The target is a DUF7684 domain-containing protein: MEKDCLDIRSYRIRANEAVHLSLPEQSYYIILAVNTDQILPEWRNWICEQIVYSRLCIQAMVAGHECSIWDDVLDETYLGFYNDQPPVDHCFMTTWHENETLEDITEFAKFSMELENVSNLVIVHIE

The starting binder is a nanobody: QVQLVESGGGLVQPGGSLRLSCAASGFTFSDYFMTWVRQAPGKGPEWIATIAPNGSAAYDDSTKGRFTISRDNAKNTLYLQMTSLKPEDTALYYCAKGPYLRILRSEDDEEYRGPGTQVTVSS

The site combines a target loop, Asn16 to His20, with a helical surface bearing Glu42, Trp43, Trp46, Glu49, Gln50, Tyr53 and Phe81. The nanobody meets the loop mainly through CDR2, with framework Trp47 against target His20, and the helical surface mainly through CDR1 and CDR3. Residues are numbered sequentially along each chain, not by an antibody scheme.

Every structure here is computed, and every judgment of binding comes from those models rather than from measurement. Each variant is compared with the parent sequence, the best design up to that point.

Ser56Pro, in CDR2, is predicted to be deleterious. The serine lies against target Glu17 and hydrogen-bonds to the backbone of Ala18, whereas the variant has no reliable bound model. Proline lacks a hydrogen-bond donor and restricts the backbone, and either change could spoil this meeting of loops.

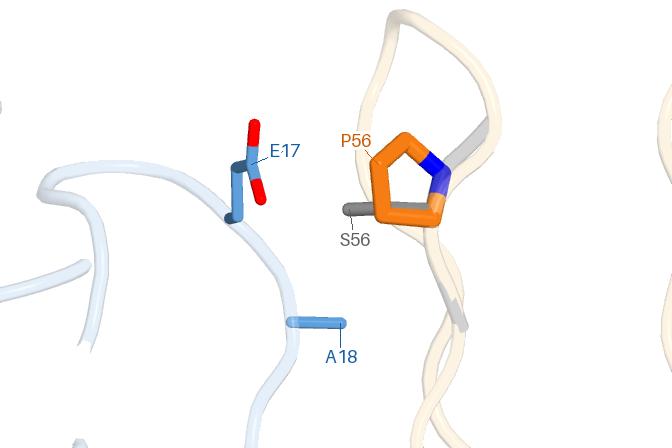
Ser56Pro laid onto the parent's pose, with the old side chain gray, the new one orange and target Glu17 and Ala18 blue. These views use one predicted model apiece and draw its polar contacts as dashes; the discussion ignores those that don't recur across predictions.

With Phe33Ile, in CDR1, computed binding goes down sharply. The phenylalanine rests against target Glu42, Trp43 and Trp46, and without it the nanobody cannot be placed with confidence. A shorter, branched side chain is probably a poor substitute for a ring beside these tryptophans.

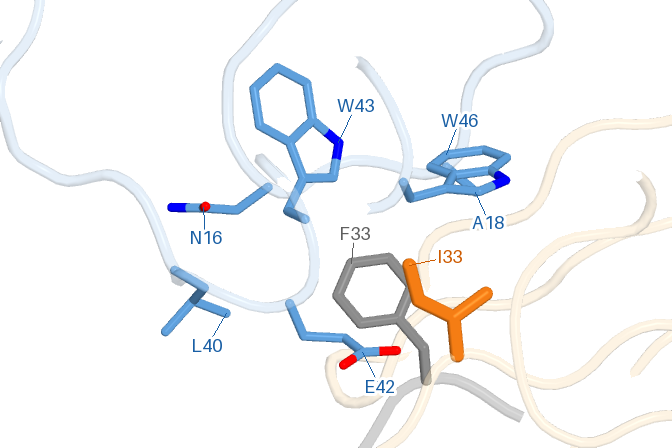
Phe33Ile, with nearby target residues including Glu42, Trp43 and Trp46.

The CDR3 swap Tyr100Arg is predicted to be strongly deleterious. The tyrosine has no consistent target contact in this parent, yet the variant yields no dependable complex. The contacts do not explain the loss.

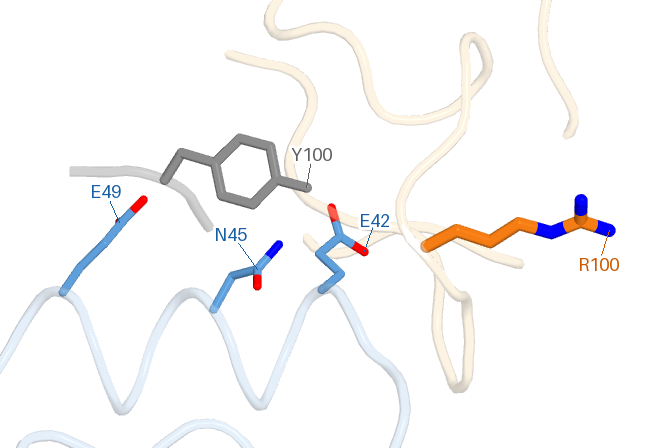
Tyr100Arg laid onto the parent's pose, beside target Glu42, Asn45 and Glu49.

Ala52Met, in CDR2, brings computed binding down. The alanine only grazes target Asn16 and Ala18, and with methionine the binding geometry becomes uncertain. There may be less room here than such light contact suggests.

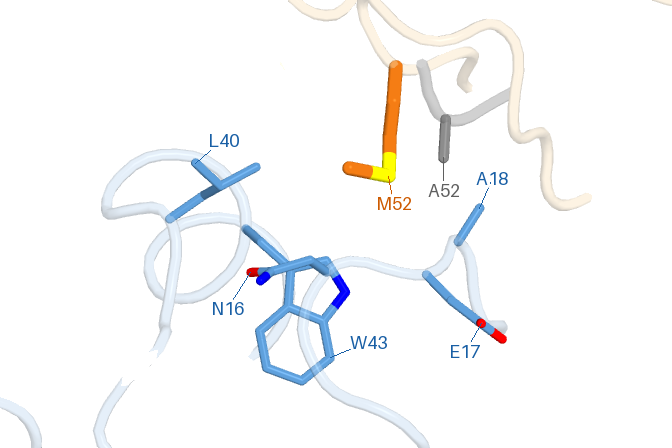
Ala52Met among target Asn16, Glu17, Ala18, Leu40 and Trp43.

At the same position, Ala52Tyr is predicted to be highly deleterious. No convincing bound arrangement emerges. A rigid ring is presumably even harder than flexible methionine to fit beside the target loop.

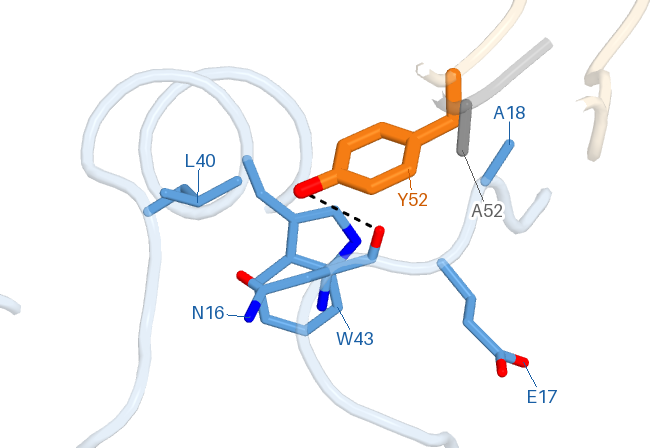
Ala52Tyr with target Asn16, Glu17, Ala18, Leu40 and Trp43.

For Gly98Asp, in CDR3, computed binding goes down. The glycine sits just within reach of target Glu42, and the variant's placement is unresolved. An added side chain may crowd this spot or disturb a loop shape that glycine permits.

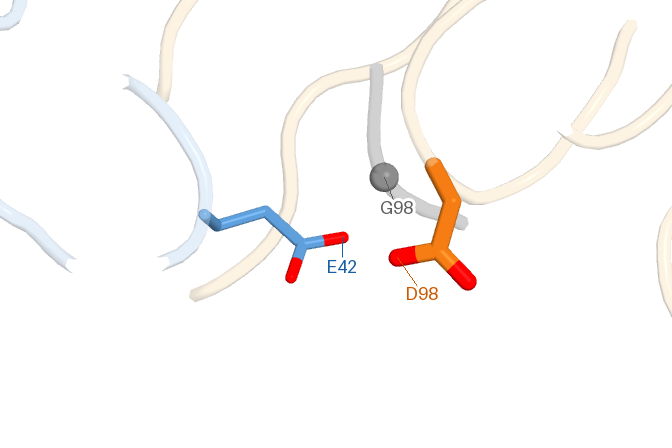
Gly98Asp next to target Glu42.

Thr50Tyr, in CDR2, is predicted to be severely deleterious. The compact threonine leans on target Trp46, while the tyrosine variant gives no trustworthy pose. Binder Phe33 and Pro99 also gather around that tryptophan, probably leaving little space for another ring.

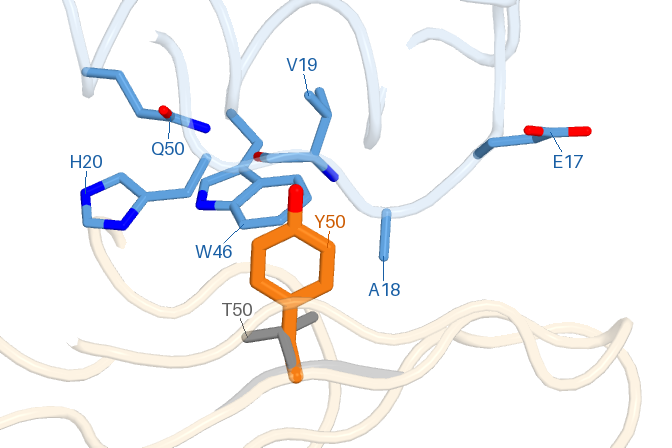
Thr50Tyr laid onto the parent's pose, near target Glu17 to His20, Trp46 and Gln50.

With Arg105Leu, in CDR3, computed binding goes up sharply. Arginine contacts target Phe81, whereas leucine nestles against both Phe81 and Tyr53. Elsewhere, the backbone of binder Phe33 gains a hydrogen bond to target Glu42. The aromatic patch seems to suit a nonpolar side chain, which can cover it without the cost of stripping water from a charge. This variant becomes the parent sequence.

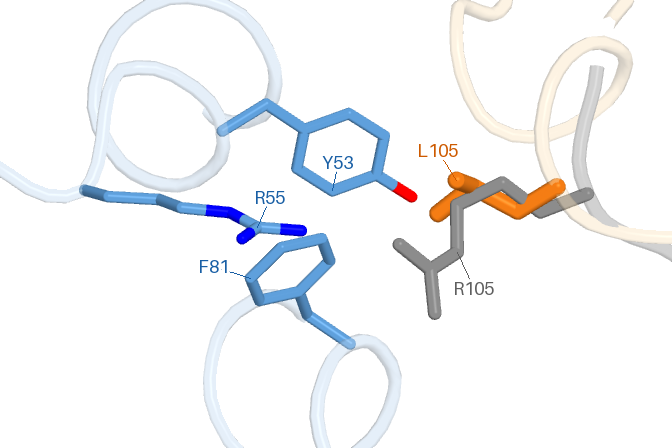
Arg105Leu beside target Tyr53, Arg55 and Phe81.

Tyr100Ala is predicted to be deleterious. In the new parent, this CDR3 tyrosine lies along target Glu42, Asn45 and Glu49. Alanine keeps no lasting contact, most likely because a methyl group cannot reach across the helix face.

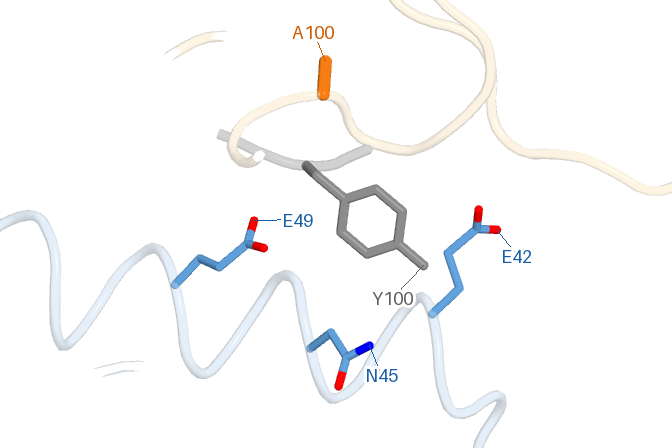
Tyr100Ala alongside target Glu42, Asn45 and Glu49.

Tyr100Met sends computed binding steeply down. Methionine gives up the tyrosine's contacts and merely brushes target Trp46. Its neighbours also lose backbone hydrogen bonds, binder Pro99 to target Trp46 and binder Leu101 to target Glu49. A flexible chain apparently cannot seat this stretch of CDR3 as the ring does.

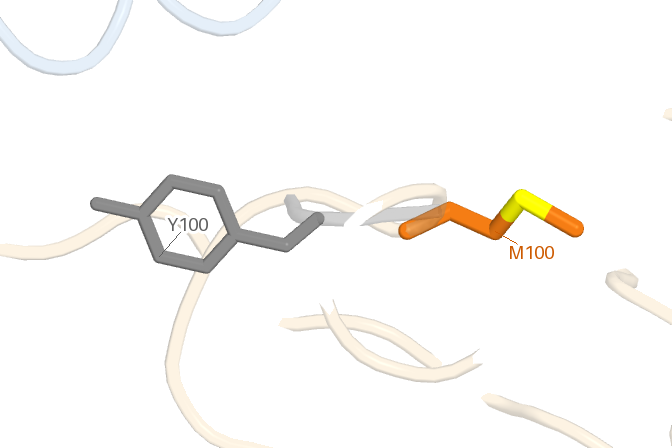
Tyr100Met, with the parent laid onto the variant's pose and no target residue close enough to draw.

The CDR2 swap Ala58Trp is predicted to be strongly deleterious. Alanine fits against target Ala18 and Val19, but the tryptophan variant has no well-defined position on the target. The large indole probably prevents a close approach to the loop.

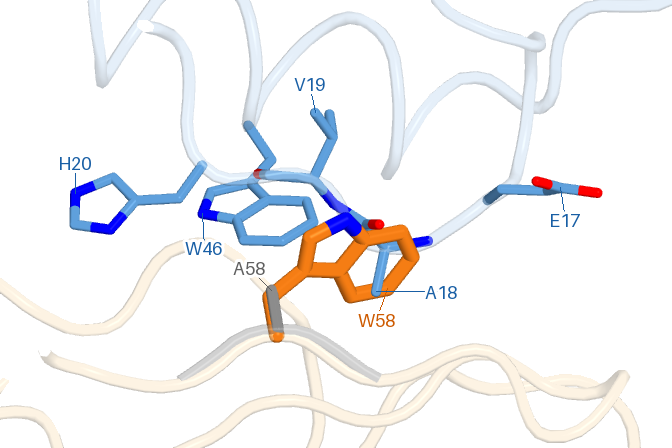
Ala58Trp laid onto the parent's pose, near target Glu17 to His20 and Trp46.

For Leu101Trp, in CDR3, computed binding goes down a long way. Leucine sits among target Glu49, Gln50 and Tyr53, with its backbone hydrogen-bonded to Glu49. With tryptophan, the complex cannot be modelled reliably. Both residues are hydrophobic, so size and shape are the likelier problem.

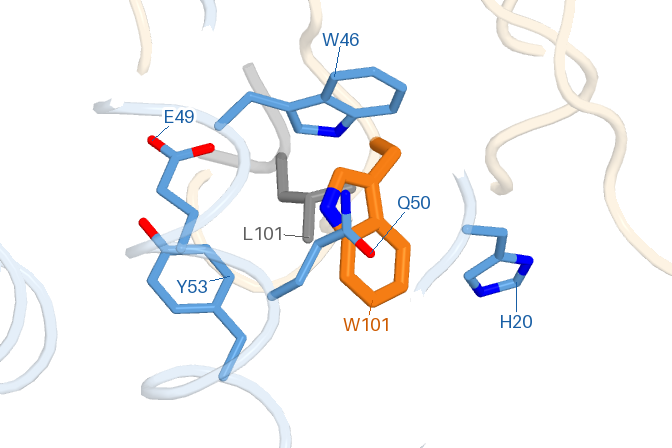
Leu101Trp laid onto the parent's pose, among target His20, Trp46, Glu49, Gln50 and Tyr53.

Tyr32His, in CDR1, is predicted to be beneficial. Tyrosine only skims target Glu42, whereas histidine settles against it and forms a hydrogen bond. The smaller ring plausibly puts a donor where the carboxylate can accept it. His32 joins Leu105 in the parent sequence.

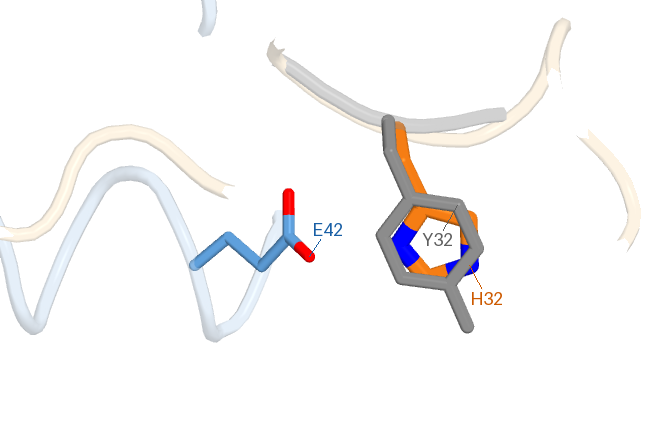
Tyr32His next to target Glu42.

With Ala58Phe, computed binding goes down markedly. The ring retains alanine's contacts with target Ala18 and Val19 and also reaches His20, so the contacts alone do not account for the drop. As with tryptophan here, bulk may strain the fit, and touching more of the target need not help.

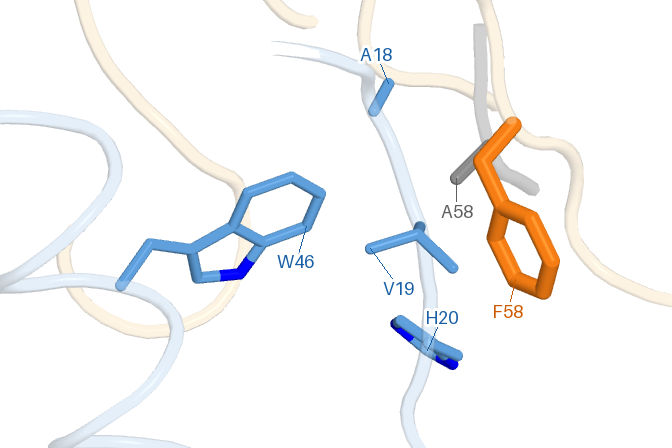
Ala58Phe beside target Ala18, Val19, His20 and Trp46.

Gly98Gln is predicted to be highly deleterious. Like glycine, glutamine makes only marginal contact with target Glu42, and neighbouring binder Pro99 loses its backbone hydrogen bond to target Trp46. Since neutral glutamine and acidic aspartate both fare poorly, crowding or altered loop shape is a better shared explanation than charge repulsion.

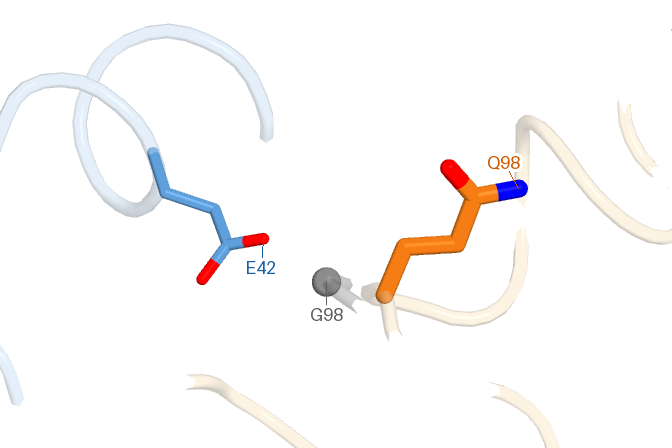
Gly98Gln with target Glu42.

Ala52Leu drives computed binding far down. Alanine's light contact with target Asn16 and Ala18 gives way to an uncertain pose. Taken with methionine and tyrosine, this suggests a tight space in which branched or rigid bulk is especially costly.

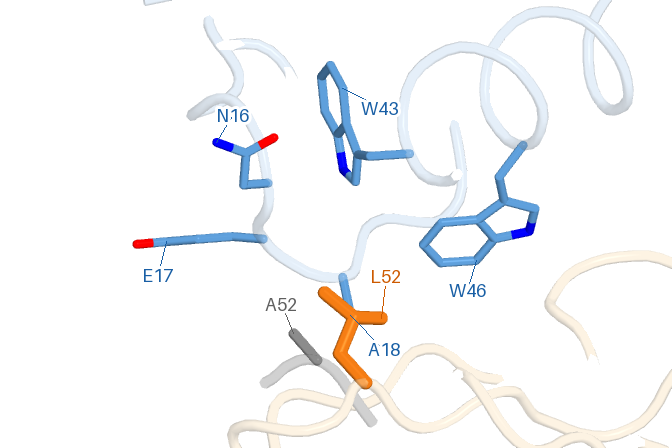
Ala52Leu among target Asn16, Glu17, Ala18, Trp43 and Trp46.

Phe33Leu is predicted to be severely deleterious. In this parent, phenylalanine contacts target Asn16, Trp43 and Trp46. Leucine keeps the backbone hydrogen bond to target Glu42 and rests on Glu42 and Trp46, but loses Asn16 and Trp43. CDR3 loosens too: binder Pro99 loses its hydrogen bond to target Trp46, binder Tyr100 its contact with Glu42, and binder Arg102 its salt bridge to target Glu49. Together with the isoleucine result, this suggests that the aromatic ring supports the wider interface.

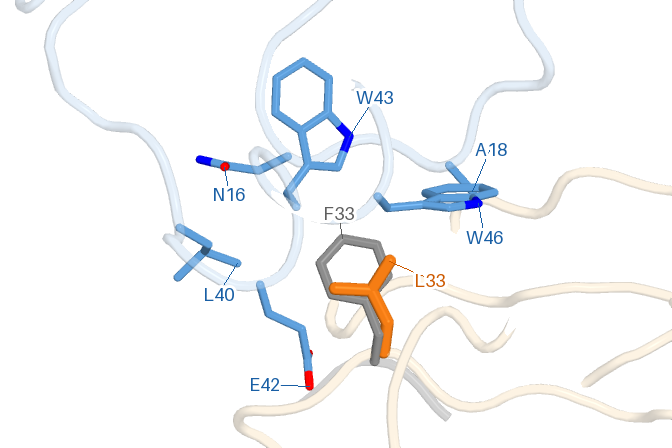
Phe33Leu, with nearby target residues including Asn16, Glu42, Trp43 and Trp46.

The best design is Tyr32His/Arg105Leu, with a confidently modelled interface and computed binding far above that of the starting nanobody.

Its sequence is: QVQLVESGGGLVQPGGSLRLSCAASGFTFSDHFMTWVRQAPGKGPEWIATIAPNGSAAYDDSTKGRFTISRDNAKNTLYLQMTSLKPEDTALYYCAKGPYLRILLSEDDEEYRGPGTQVTVSS

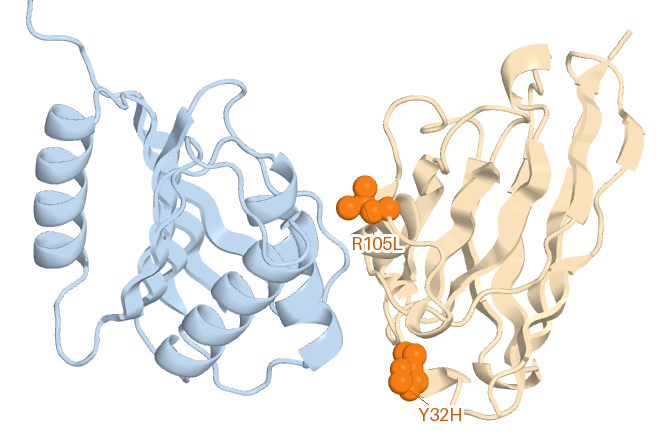
The whole final complex, with the target pale blue, the binder pale orange and the side chains of His32 and Leu105 as orange spheres.

The predictions favor a binder that surrounds target Trp46 with an aromatic Phe33, a compact Thr50 and Pro99. Along the helical surface they favor Tyr100 and medium-sized nonpolar side chains at 101 and 105, with Leu105 covering target Tyr53 and Phe81. The target's acidic residues take polar partners in the models: Glu42 pairs with binder His32 and the Phe33 backbone, and Glu49 with binder Arg102 and the Leu101 backbone.

Against the target loop, the preferred binder residues are small: Ala52, Ala58 and a hydrogen-bonding Ser56. The predictions argue against added bulk at 50, 52, 58 or 101, proline at 56, replacing Gly98, and giving up the aromatic ring at 33 or 100.